Client: The target is a glutaredoxin family protein from Bradyrhizobium: MYASTSSRSGYRPHVGEIVVYGSRWCGITMMVRRHLDRAGVPYRFVDWDTYPQVRDQLEWLAGGRIGSPTVTVGGQVLVQPSLRELDWALTRAGYR

The starting design is this antibody Fv: VH: QVQLVQSGAEVKKPGASVKVSCKASGYTFDNLPMHWVRQAPGQGLEWMGRIPPLLNIIKYAPRLQDRVTMTRDTSTSTVYMELSSLRSEDTAVYYCARAGAGDGWAPDVWGQGTTVTVSS VL: DVVMTQSPLSLPVTLGQPASISCKSSQSLLDSKGNNSLNWFQQRPGQSPRRLIYKASNRASGVPDRFSGSGSGTDFTLKISRVEAEDVGVYYCMQNSRKGSTFGQGTRLEIK

Structure prediction before any mutation:
């Protein structure tokens, strides 16, 4: 069950997105993406080599940590999560 | 040369919603978050929230989080703030303010303000 | 929630004299890099706010050097060395963190 504030916009936006930020060719990033794909969890990938200013924003939000991948889910910023950490965050946010 | 131009004044009835726009020019929109701040007549500034241009981590003031939604359209360099279930105490001037680079993202450049009046 | 408390709330000052405004936070504003996430804004009558000070002590571009900020942790001060007529307005401190932002109540500066 996804939690969302979307009903407040006057249009019915989608339930909150999961976003994977990172370098396309990073092995950890590929592993996280494959995990989400196999679990049938929809997400958006953002290649931060195309959008380098995004790293500074994520670093600030994460309290000074940076690394590929960085996953946003349920209002949380997860820097280089293990698959177990990711699954736990998905459960807390109602995706599993 | 940085400019933030907000939409025009609105008059609303209680229970309605309002959506205020803020169009940015004179800088690369993708670089810096936008704040929304309001000021009721004769009152101080109240921070409403912050929306980064490329991230989906939007921070809302806890007092307003059930009623406020911030969105963006990068193709038009515009951010929006929508406040629902309006009450008379929501009568205020609403400002957008772009964060400053490299200084903790505090508000730097401010829009001209949009007056929203909520009256029965 | 971080509460920001300003004093005084009303500050009548004679032209040419110094002014000092206090801002206290309910939590330390020091970040992991040793910076204080404390800002000062000026709002002249009928105008949008203007940034004066960021990171507790750094003047924003175009701000006269008679304005200075100091303090660390929970206690901060804005000083105007010699008040001029154009300094009339309301001054706000603000904390800004990844968890959100909070303004102080404002200090109204007036010329006696």

How does it sit?

Consultant: Nothing here has been assayed; structures and outcomes alike are a model's predictions. Numbering runs sequentially along each chain. The Fv sits against a target helix bearing Gln57, Trp60 and Leu61. VH Arg50, VH Trp105 and VL Arg98 gather around Trp60, while CDR-H2 lays VH Leu54, Leu55 and Ile57 across the helix and neighbouring strands.

Client: What does VH Asp30Leu do? This CDR-H1 aspartate only grazes target Gln57.

Consultant: The design is far superior by the score and becomes the incumbent. Leu30 meets target Tyr51, and the Fv resettles, bringing VH Pro33 against target Gln57. Shedding the negative charge may matter more than the leucine's own contact.

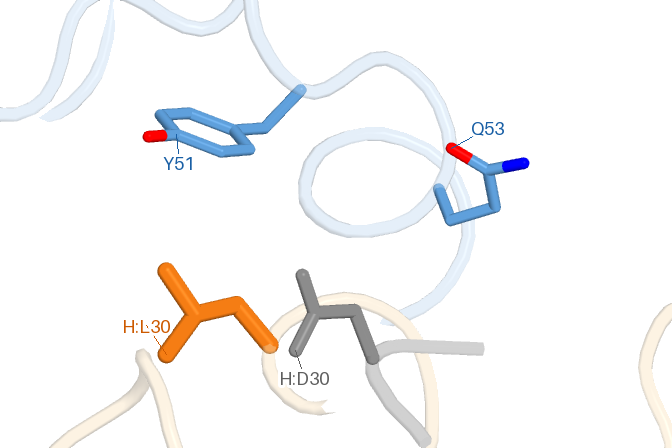
VH Asp30Leu near target Tyr51 and Gln53, with the old side chain gray, the new one orange and target residues blue. Each close-up shows one of several predicted models, with close polar atoms joined by dashes; a bond that most other predictions lack is treated as absent in the text.

Client: And VH Pro33Phe, replacing that proline against target Gln57?

Consultant: Superior by the score, so it carries forward. Phe33 reaches target Gln57, Trp60 and Leu61. The aromatic ring probably covers the helix more fully, outweighing the hydrogen bonds VH Asn56 loses as the Fv moves.

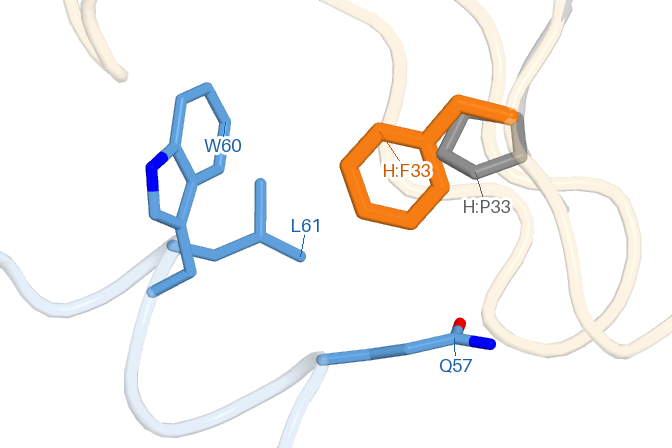
VH Pro33Phe with target Gln57, Trp60 and Leu61, the old binder overlaid on the new pose.

Client: VH Asn31 hydrogen-bonds to target Gln53. What about Asn31Thr?

Consultant: That is inferior by the score, and the incumbent stays. Thr31 still bonds to Gln53, but the Fv shifts, placing VH Arg72 near target Arg44. Repulsion between those positive charges may contribute.

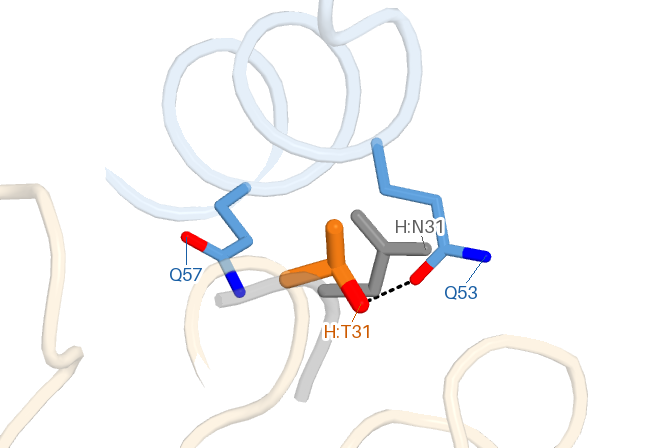
VH Asn31Thr with target Gln53 and Gln57, the old binder overlaid on the new pose.

Client: Take VH Pro52Ser + VL Arg98Pro. The proline skims target Gln57 and Leu61; the arginine, in CDR-L3, lies along target Trp60 through Gly63.

Consultant: By the score this pair is superior, giving a new incumbent. Ser52 hydrogen-bonds to Gln57, Pro98 holds Trp60 and Leu61, and VL Asn96 now meets Trp60. A small polar partner for the glutamine and a compact ring on the hydrophobic patch could each help, but their shares cannot be separated.

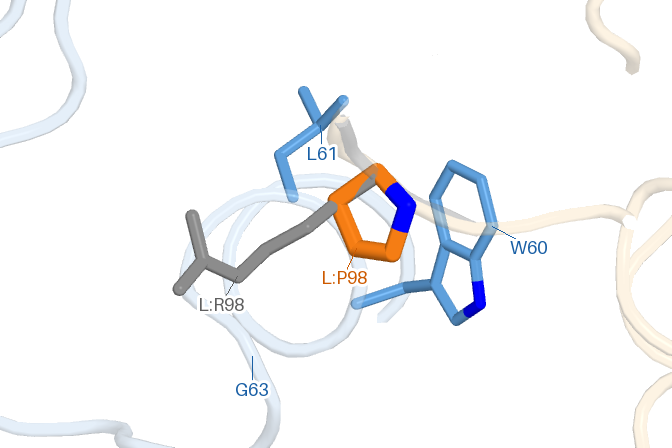
VL Arg98Pro with target Trp60, Leu61 and Gly63, the old binder overlaid on the new pose.

Client: How about VH Ile58Asn? The isoleucine has no lasting contact with the target.

Consultant: The score is about level, so the edit is left behind. Asn58 finds no partner either, and VH Ile57 loses touch with target Leu61 at no evident cost.

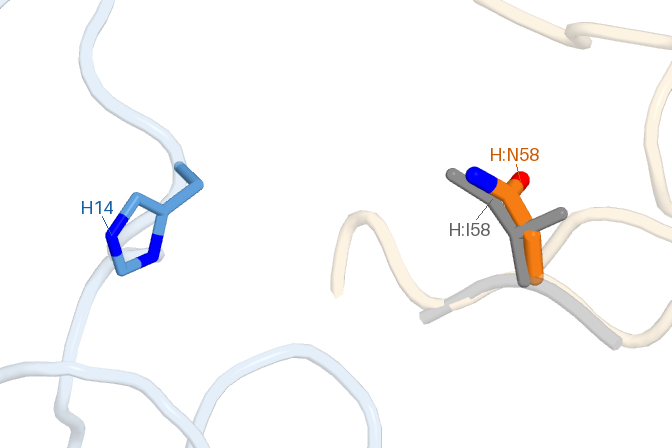
VH Ile58Asn near target His14.

Client: VL Ser97 brushes target Trp60. What comes of Ser97Met?

Consultant: No real change, and the incumbent holds. Despite its length, methionine also only brushes Trp60.

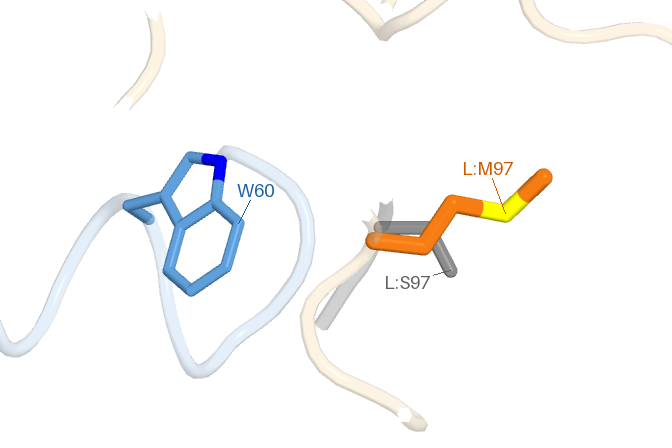
VL Ser97Met beside target Trp60.

Client: Consider VH Leu55Lys + VL Ser97Ile. The leucine nestles among target Tyr21, Val54, Gln57 and Leu58; the serine borders Trp60.

Consultant: This design is far inferior by the score and is dropped. Lys55 merely grazes target Glu17, the Fv moves, and VH Ser52 loses its bond to Gln57. Ile97 stays peripheral, so the likelier cause is a charge displacing leucine from a largely hydrophobic site.

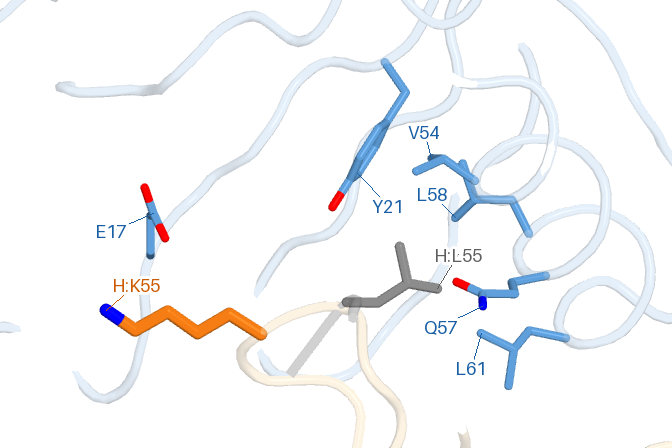
VH Leu55Lys with target Glu17, Tyr21, Val54, Gln57, Leu58 and Leu61.

Client: And VH Ile57Asn + VL Asn96Asp? The isoleucine rests on target Leu61, Thr72 and Gly75, the asparagine on Trp60.

Consultant: Inferior by the score, so neither is kept. Asn57 retains only Leu61, while Asp96 still meets Trp60. Lost hydrophobic coverage could be responsible, as could a new charge beside the tryptophan.

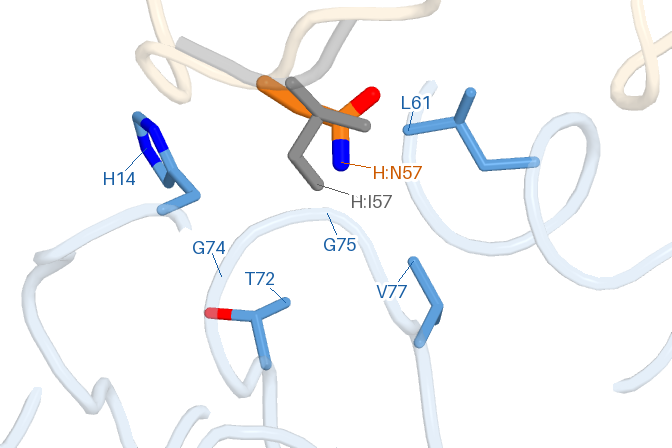
VH Ile57Asn with target His14, Leu61, Thr72, Gly74, Gly75 and Val77.

Client: What about VH Ile58Gln, at the isoleucine with no firm partner?

Consultant: It roughly ties with the incumbent, which stays. Glutamine, like asparagine, fails to engage the target, suggesting this side chain contributes little.

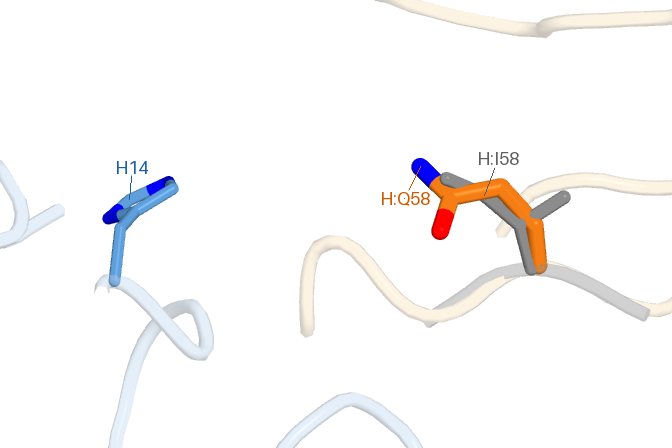
VH Ile58Gln near target His14.

Client: Take VH Leu55Glu + VL Ser32Met. The leucine occupies its site between target Tyr21 and the helix; the serine skims target Gly63 and Gly64.

Consultant: By the score the pair is far inferior, and it is discarded. Glu55 hydrogen-bonds to Tyr21 and forms a salt bridge with target Arg44, yet gives up Gln57 and Leu58. The Fv shifts, VH Ile57 leaves target Thr72 and Gly75, and Met32 hardly reaches Gly63. The polar bonds probably cannot repay the lost hydrophobic fit, though neither edit is isolated.

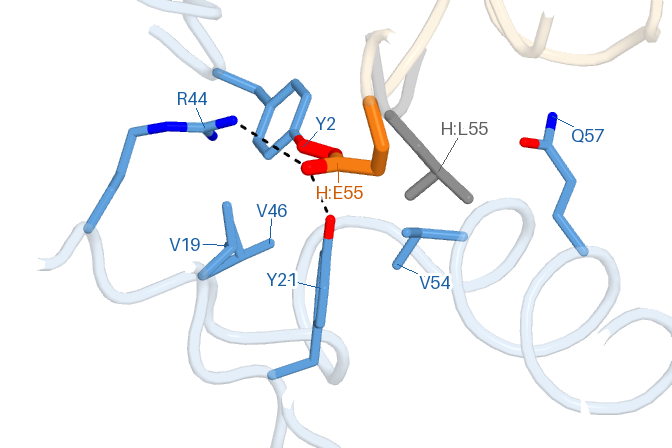
VH Leu55Glu with target Tyr2, Val19, Tyr21, Arg44, Val46, Val54 and Gln57.

Client: What of VH Leu32His + VL Lys33His? The leucine grazes target Gln57; the lysine forms a salt bridge with target Glu59.

Consultant: The score hardly moves, and the incumbent remains. Each histidine only lightly touches the old partner. The salt bridge disappears, so it seems dispensable, as ion pairs exposed to water often are.

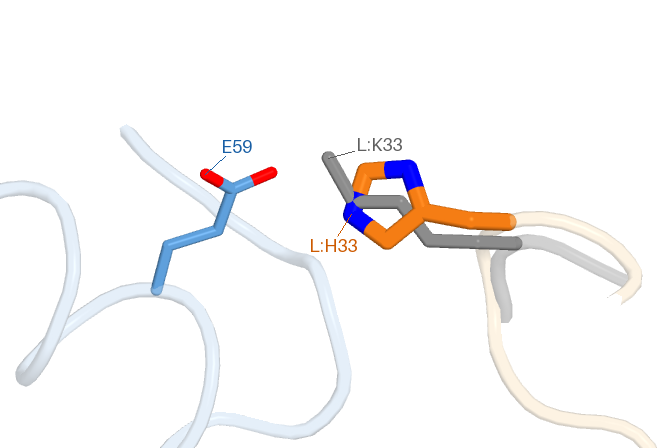
VL Lys33His beside target Glu59.

Client: VH Trp105, in CDR-H3, covers target Asp56, Gln57 and Trp60. How does Trp105Tyr fare?

Consultant: About even by the score, so tryptophan stays. Tyr105 keeps only Trp60; an aromatic ring against that residue may be enough.

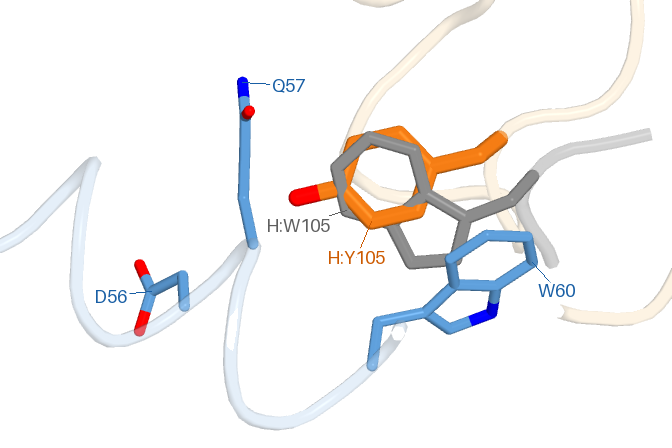
VH Trp105Tyr with target Asp56, Gln57 and Trp60.

Client: And VL Ser97Lys, at the serine bordering target Trp60?

Consultant: Essentially unchanged, and not adopted. Lysine stays at the fringe of Trp60, where there is apparently room even for a charge.

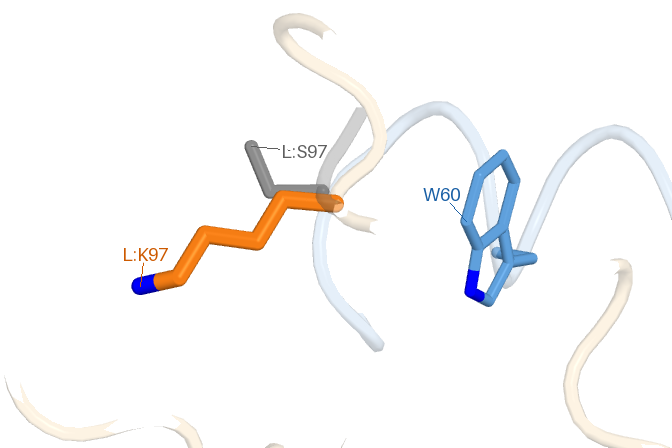
VL Ser97Lys beside target Trp60.

Client: In the incumbent, VH Leu30 hydrogen-bonds through its backbone to target Gln57. What does Leu30Asn do?

Consultant: The two are comparable by the score, so leucine remains. The backbone bond survives, though the VL Lys33 salt bridge lapses. This fits the idea that the earlier gain comes from removing aspartate's charge.

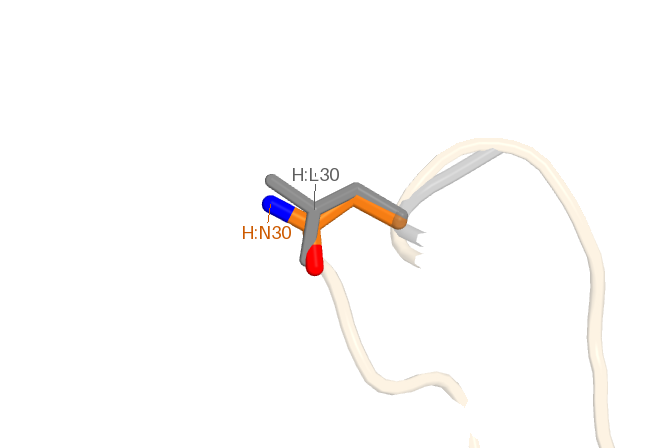
VH Leu30Asn, with no target residue near enough to draw.

Client: VH Gly104 lightly touches target Trp60. What about Gly104Phe?

Consultant: It is on a par with the incumbent and is not kept. The ring finds no stable hold on the target, so its bulk seems to add nothing.

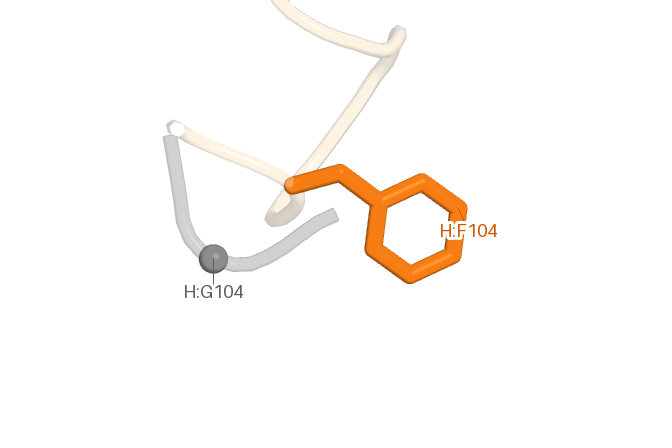
VH Gly104Phe, with no target residue within drawing range.

Client: And VH Leu32His + VH Asp103Thr? The leucine skims target Gln57, and the aspartate has no consistent contact.

Consultant: Level by the score, leaving the incumbent in place. His32 still skims Gln57, and Thr103 engages nothing. VH Asn31 loses a backbone bond to Gln57 without apparent penalty.

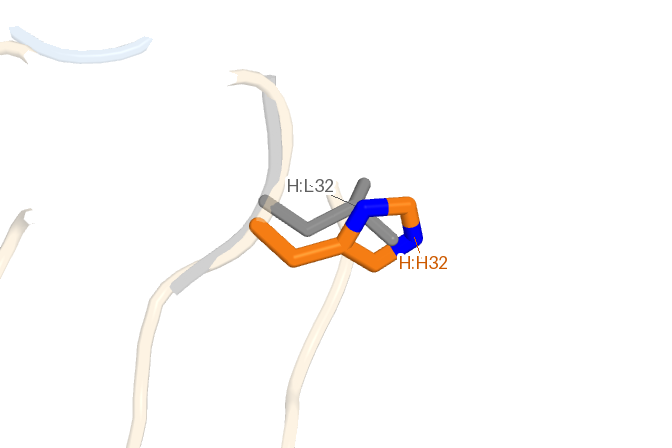
VH Leu32His, with no target residue close enough to show.

Client: Which design ranks highest overall?

Consultant: The one carrying VH Asp30Leu + VH Pro33Phe + VH Pro52Ser + VL Arg98Pro. It is far superior to the start by the score, and its interface is predicted with confidence: VH: QVQLVQSGAEVKKPGASVKVSCKASGYTFLNLFMHWVRQAPGQGLEWMGRISPLLNIIKYAPRLQDRVTMTRDTSTSTVYMELSSLRSEDTAVYYCARAGAGDGWAPDVWGQGTTVTVSS VL: DVVMTQSPLSLPVTLGQPASISCKSSQSLLDSKGNNSLNWFQQRPGQSPRRLIYKASNRASGVPDRFSGSGSGTDFTLKISRVEAEDVGVYYCMQNSPKGSTFGQGTRLEIK

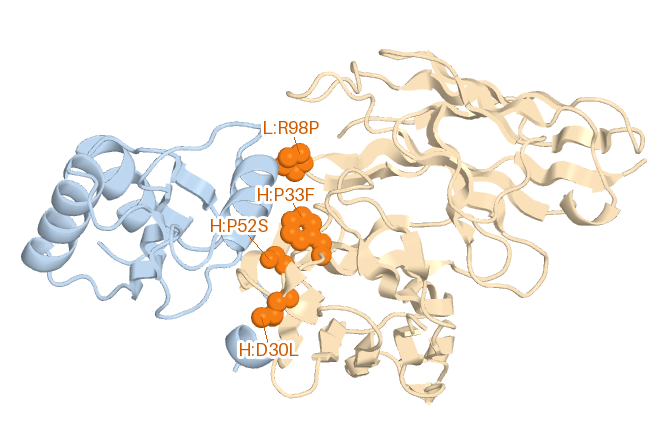
The whole final complex, target pale blue and binder pale orange, with side chains that differ from the start as orange spheres.

Client: So what does this target want from a binder?

Consultant: The predictions favor hydrophobic cover for target Trp60 and Leu61: phenylalanine at VH 33, with tryptophan or tyrosine at VH 105. They also favor VL Pro98 together with VH Ser52, which joins the backbone of VH 30 and 31 in hydrogen-bonding to target Gln57. Aliphatic side chains at VH 54, 55 and 57 span the helix and adjoining strands, and VH 30 does best uncharged.

The main thing to avoid appears to be charge at VH 55, even with a salt bridge on offer, although both examples come with a second edit. The predictions also disfavor threonine at VH 31 and the pair VH Ile57Asn + VL Asn96Asp. The substitutions seen at VH 32, 58, 103 and 104 and VL 33, like the single edits at VL 97, make little difference to predicted binding.